User: How does this starting minibinder sit on its target, a DUF1036 domain-containing protein from Alphaproteobacteria?

Target: MQRRRRDPVLLARNVRVKLAASAVATLLLALLSTGQARAEFTVCNQTLDVVNLAVGQKVDDADQTDGWWTIGANQCVNVIREELTNRYIYIYATDVFGHAILAGSTDMCIERRRFSIRGIDECWQRGHIAAKFLEVDTQEQVRWTFFLTGSAP

Starting binder: QKIKPSNNAYFFLGGLTITLYEIRDDDGDVIEAFLVFEKDGKYYFIQYFYYDGQVDFPYRPKEFDSKEELFKFIDKKLKR

Reply: The structures and binding effects discussed here may be plausible, but all are computed, not measured. The binder's sheet covers a hydrophobic patch: I18 and L35 lie against target V50, while F37, K39, Y44 and I46 gather around target V96 and F97. A long binder loop follows the target strand from G67 to T70, with V55 pairing backbones with target W68. Further along, binder D56 forms a salt bridge with target R113.

User: What happens to the binder with K4Y/S6E/N7K/Q54P?

Reply: It is a poorer predicted binder, so the starting design stays. No reliable pose emerges. Of these positions, only Q54 has steady contacts to begin with, hydrogen bonding to the backbone of target G67 and resting on W69. Proline cannot donate that bond, which may contribute.

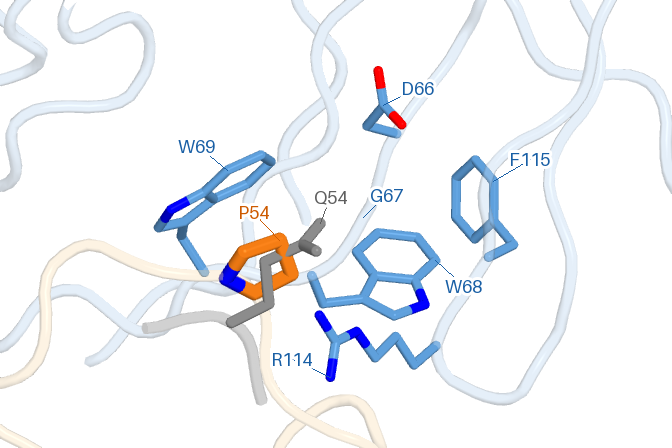
Q54P near target G67, W68 and W69, with the old side chain gray, the new one orange and target residues blue. Dashes in these pictures mark polar contacts in a single prediction; the text goes by what most predictions agree on, which may be fewer bonds.

User: And N7Q/N8W/R24H/Q54E?

Reply: The modelled interaction gets much weaker, and the placement is uncertain. Again only Q54 starts at the interface. Glutamate has a similar shape but lacks the amide donor, a possible cost beside target G67.

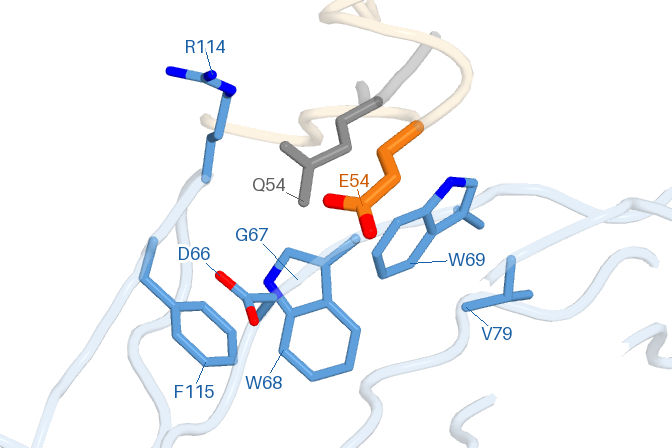
Q54E laid onto the earlier pose, near target D66, G67 and W69.

User: What about L35Q/Y59F?

Reply: This is a better predicted binder and becomes the best design so far. Binder Y59 only grazes target R112, but in the shifted pose F59 nestles against target N52, W68, G98 and R112, and its backbone hydrogen bonds to R112. Shedding the hydroxyl may let the ring settle there. Q35 keeps leucine's contact with target V50, and the two mutations share the credit.

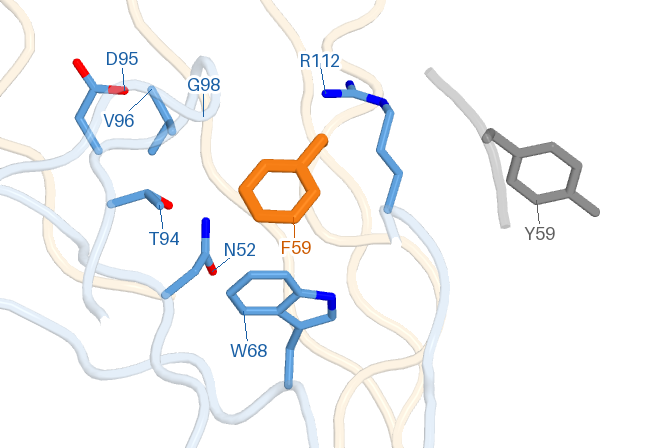
Y59F among target N52, W68, G98 and R112, with the old binder laid onto the new pose.

User: How does L20I/Q54N compare with that?

Reply: The modelled interaction weakens sharply. Binder L20 lies against target V50 and G72, whereas I20 has no steady contact, and Q35 also leaves V50 as the pose moves. N54 keeps target W69 and R114 and gains a hydrogen bond to the W68 backbone, so lost packing may matter more here.

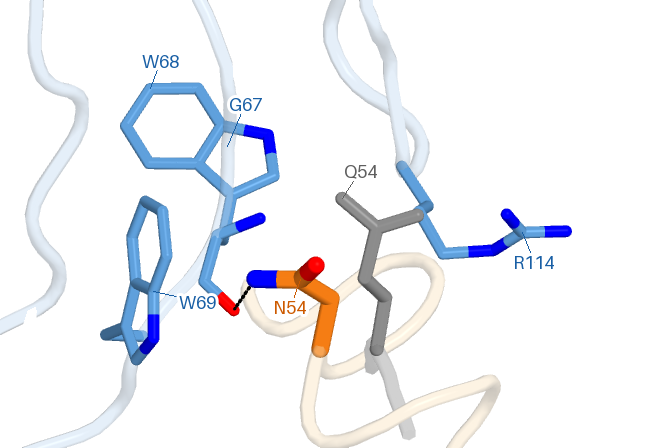
Q54N beside target G67, W68, W69 and R114, with the old binder laid onto the new pose.

User: What does F37W/I46F/V55D/F59T do?

Reply: It gives a far poorer predicted binder, with no dependable pose. Larger rings may crowd target V96 and F97, where binder F37 and I46 sit. Aspartate may disfavor the pairing of V55 with target W68, and threonine offers much less surface than F59. These effects cannot be separated.

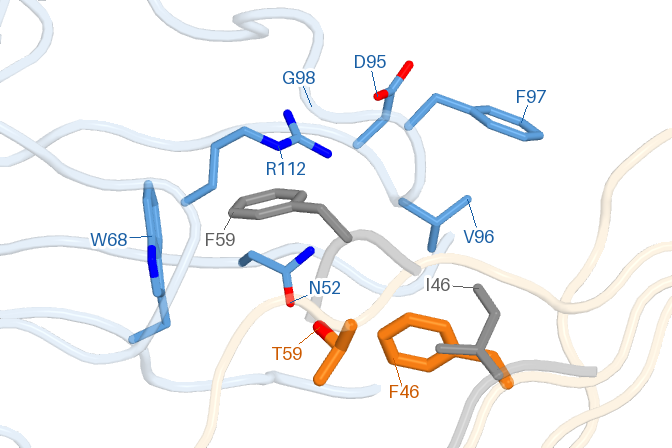
F59T and I46F laid onto the earlier pose, near target W68, V96 and F97.

User: And T17L/I46V/Q54P/P61V?

Reply: The modelled interaction is much weaker, and the binder's position is unresolved. Beforehand, binder I46 touches target V96, Q54 touches W69 and R114, and P61 touches F97. Adding one proline and removing another could reshape the binding loop.

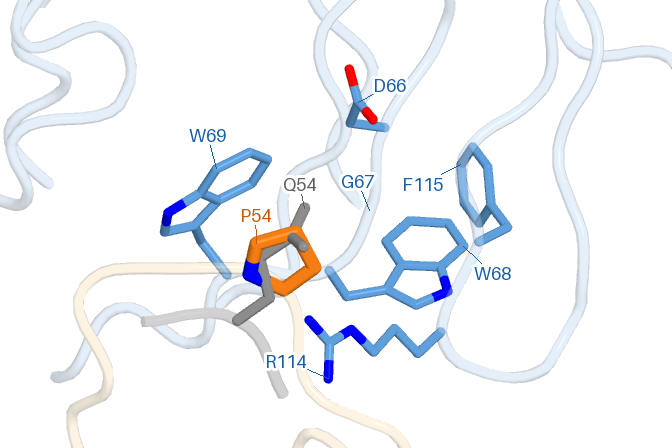
Q54P near target G67, W69 and R114.

User: What about L16F/F59W?

Reply: That is a much poorer predicted binder. W59 gives up phenylalanine's snug contacts and only brushes target N52 and V96, suggesting that the larger ring does not fit. Binder position 16 goes from a marginal touch on target D49 to nothing steady.

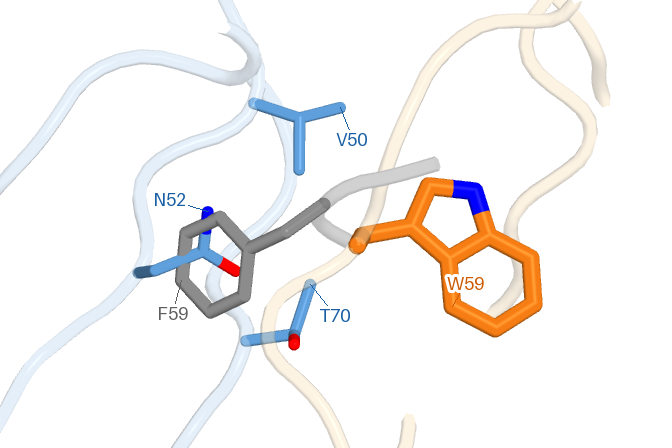
F59W near target V50, N52 and T70, with the old binder laid onto the new pose.

User: How does L16P/Q47E/Y48I/F49S fare?

Reply: The modelled interaction gets stronger, making this the best design so far. Binder F49 has no steady contact, but S49 rests on target W69, pairs backbones with T70 and also hydrogen bonds to that backbone through its side chain. A small polar residue may let the chains draw together.

I48 adds target G72 to the T70 contact, while P16 and E47 make little or no contact. In the shifted pose, binder Q35 also bonds to the backbone of target A73. No mutation can be credited alone.

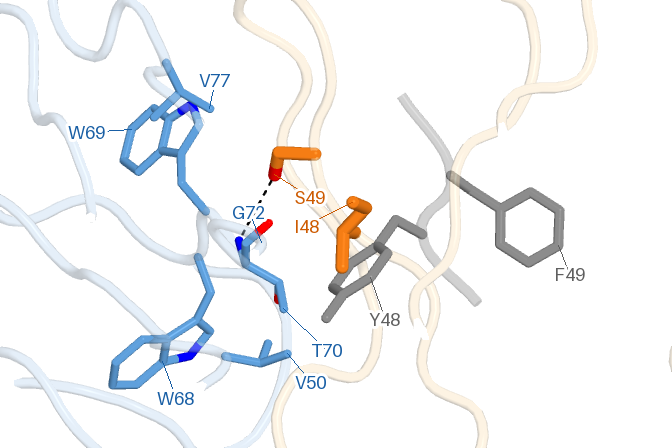
Y48I and F49S near target W69, T70 and G72, with the old binder laid onto the new pose.

User: What follows from E47K/I48M/Y51W/D56N?

Reply: A far poorer predicted binder. M48 loses target T70 and G72, and W51 loses the backbone pairing of Y51 with target N78. N56 still pairs with the backbone of target R114 but, being neutral, gives up the salt bridge D56 now makes there. Position 47 has little contact either way.

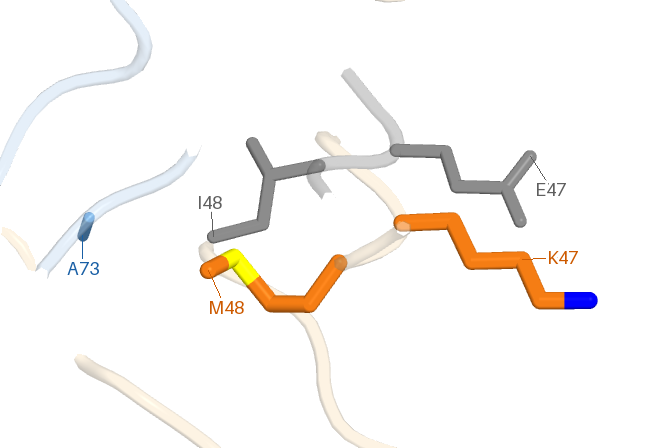
I48M and E47K near target A73, with the old binder laid onto the new pose.

User: And L20V/G53R/F59L/P61S?

Reply: The modelled interaction gets far weaker. L59 holds none of the F59 contacts, S61 leaves target V96 and F97, and binder K39, Y44 and I46 slip off that patch too. Contacts at positions 20 and 53 are unchanged, so the ring and the proline look like the costly losses.

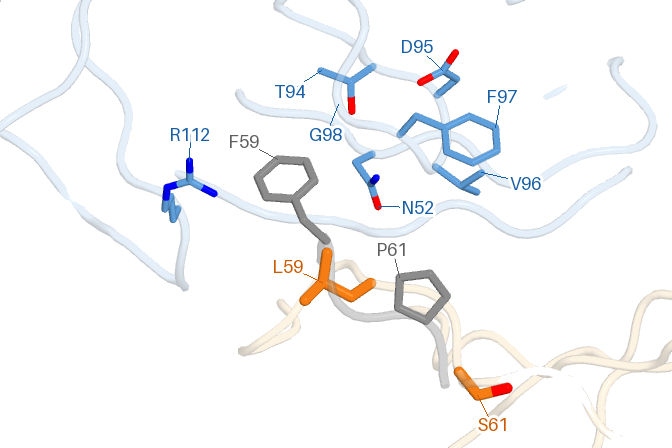
F59L and P61S near target N52, V96, F97 and R112.

User: What about Q35M/Y51L/F59I/P61I?

Reply: This variant is a much poorer predicted binder and has no trustworthy pose. Methionine cannot make the hydrogen bond from binder Q35 to target A73, and isoleucine mimics neither the flat F59 nor the rigid P61. Replacing Y51 might also disturb its pairing with target N78.

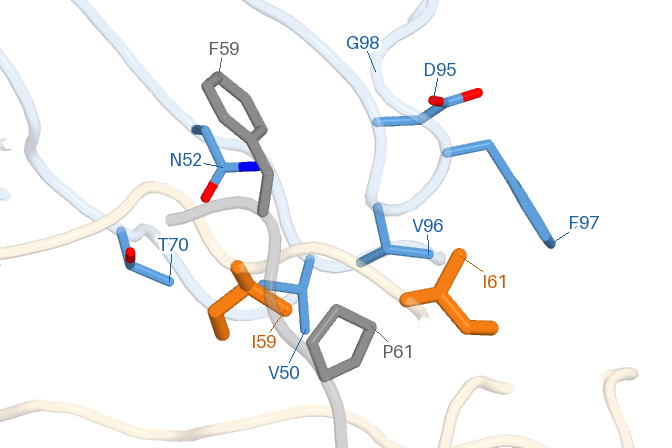
F59I and P61I near target N52, V96, F97 and G98.

User: And Q35K/S49V/F59W/P61Y?

Reply: Here the modelled interaction weakens greatly, leaving the pose in doubt. Valine lacks the hydroxyl that binder S49 offers target T70, and K35 puts a charge beside target V50. Bulkier rings at 59 and 61 may overfill the space around target W68 and F97.

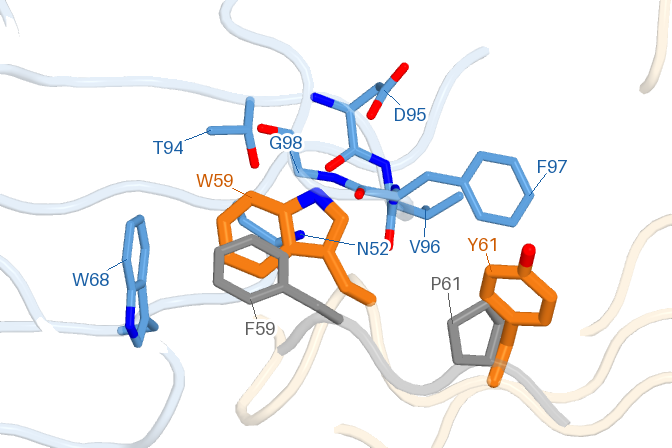
F59W and P61Y laid onto the earlier pose, near target W68, V96 and F97.

User: How does L20W/E47K/Q54N/V55I do?

Reply: It is a far poorer predicted binder. Binder Q54 hydrogen bonds to target G67 and R114, but the shorter N54 only skims W68 and W69. I55 loses the backbone pairing with target W68, so the loop seems to loosen. Positions 20 and 47 keep similar contacts.

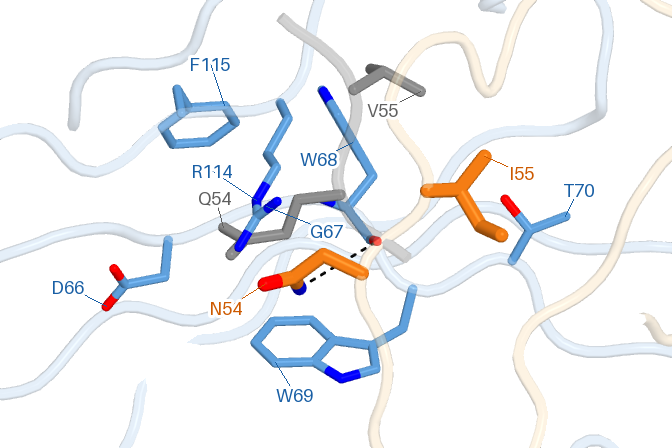
Q54N and V55I beside target G67, W68, W69 and R114.

User: What about Q54R/D56S/F59L/R60H?

Reply: The modelled interaction becomes much weaker, with no clear placement. R54 brings positive charge toward target R114 just as S56 removes the salt bridge there, and the F59 ring is gone. Any relief from removing binder R60 near target R113 appears insufficient.

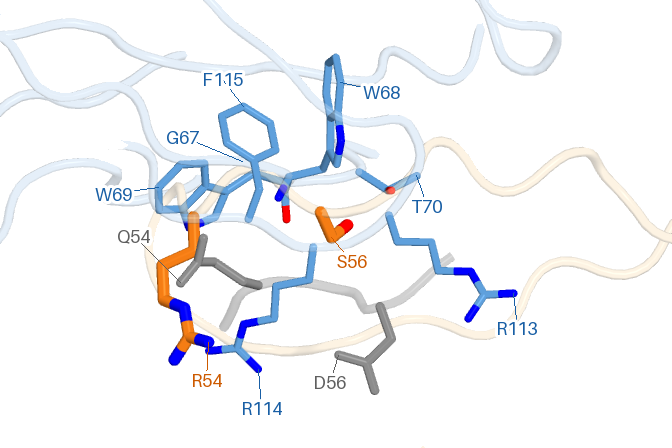
Q54R and D56S laid onto the earlier pose, near target W69, R113 and R114.

User: And T17L/I46V/G53K/F57D?

Reply: This is a better predicted binder and takes over as the best design so far. Binder F57 simply leans on target R113, whereas D57 adds a salt bridge, and the shifted pose eases binder R60 away from that like charge. V46 keeps target V96 but loses V50 and T70, while L17 and K53 make little or no contact.

Charge matching is the likeliest explanation, though it is not isolated. T17L/I46V also appears with Q54P/P61V earlier, which hints that those two loop mutations are the problem in that variant.

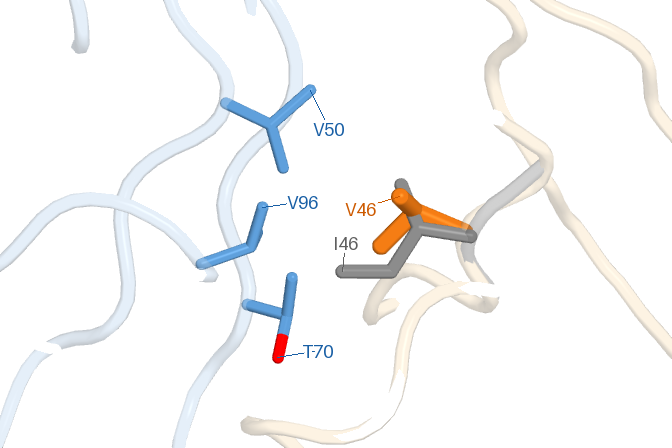
I46V near target V50, T70 and V96.

User: What does K2R/F37N/I48V/D52S change?

Reply: The modelled interaction is about the same, so the best design so far stays. N37 loses the packing on target V50 and F97, V48 lets go of target G72, and S52 loses the salt bridge to target R81. R2 makes no steady contact. Binder L20 and V46 gain contacts with target Q75 and V50, respectively, which may compensate.

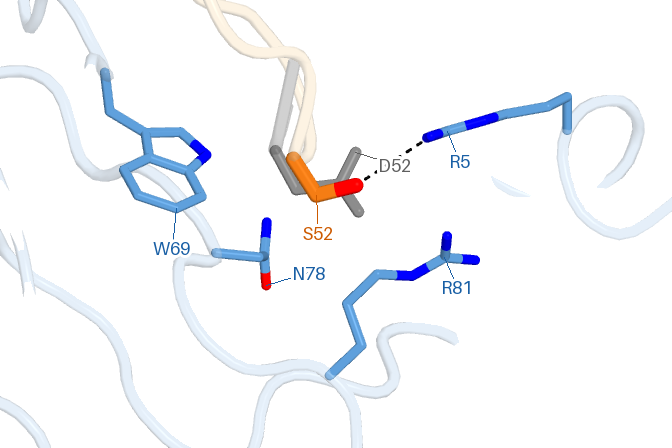
D52S near target W69, N78 and R81.

User: And K67L/I74V?

Reply: Predicted binding is essentially unchanged, and neither mutation is kept. Both lie in the binder's helix, without steady target contact before or after.

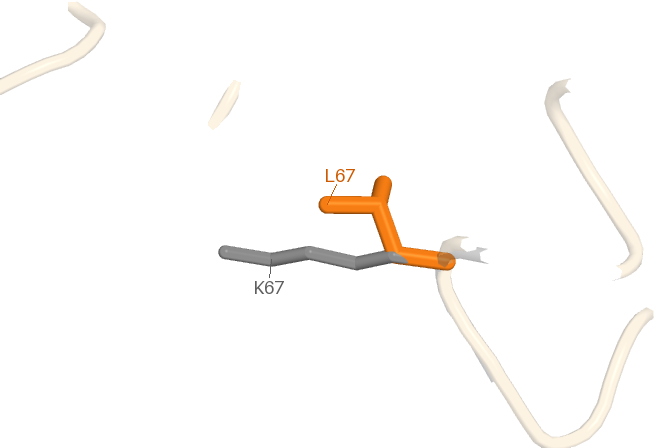
K67L, with no target residue close enough to be drawn.

User: Which design is best overall?

Reply: The one combining L35Q/Y59F, L16P/Q47E/Y48I/F49S and T17L/I46V/G53K/F57D. It is a far better predicted binder than the start, with a confidently modelled interface.

Final binder: QKIKPSNNAYFFLGGPLITLYEIRDDDGDVIEAFQVFEKDGKYYFVEISYYDKQVDDPFRPKEFDSKEELFKFIDKKLKR

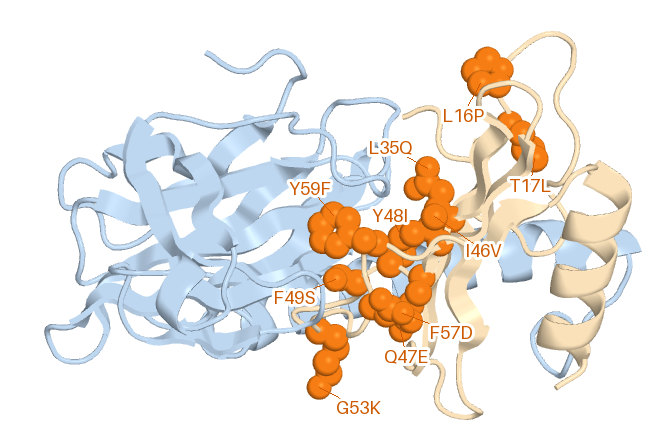
The final complex, with the target pale blue, the binder pale orange and side chains that differ from the start as orange spheres.

User: So what does this target want from a binder?

Reply: The predictions favor a loop that pairs backbones with target W68, T70, N78 and R114, through binder V55, S49, Y51 and D56. They favor a small hydroxyl side chain at binder position 49, glutamine at 54 to reach target G67 and R114, and acids at 56 and 57 facing target R114 and R113.

They also favor phenylalanine at 59 against target N52, W68, G98 and R112, proline at 61 on target V96 and F97, and compact branched residues at 46 and 48. Binder Q35 suits target V50 and A73, while F37 and D52 seem more negotiable.

Avoid replacing Q54, F59 or P61, or removing the charge at 56. Every such variant is a poorer predicted binder, though each also carries other mutations.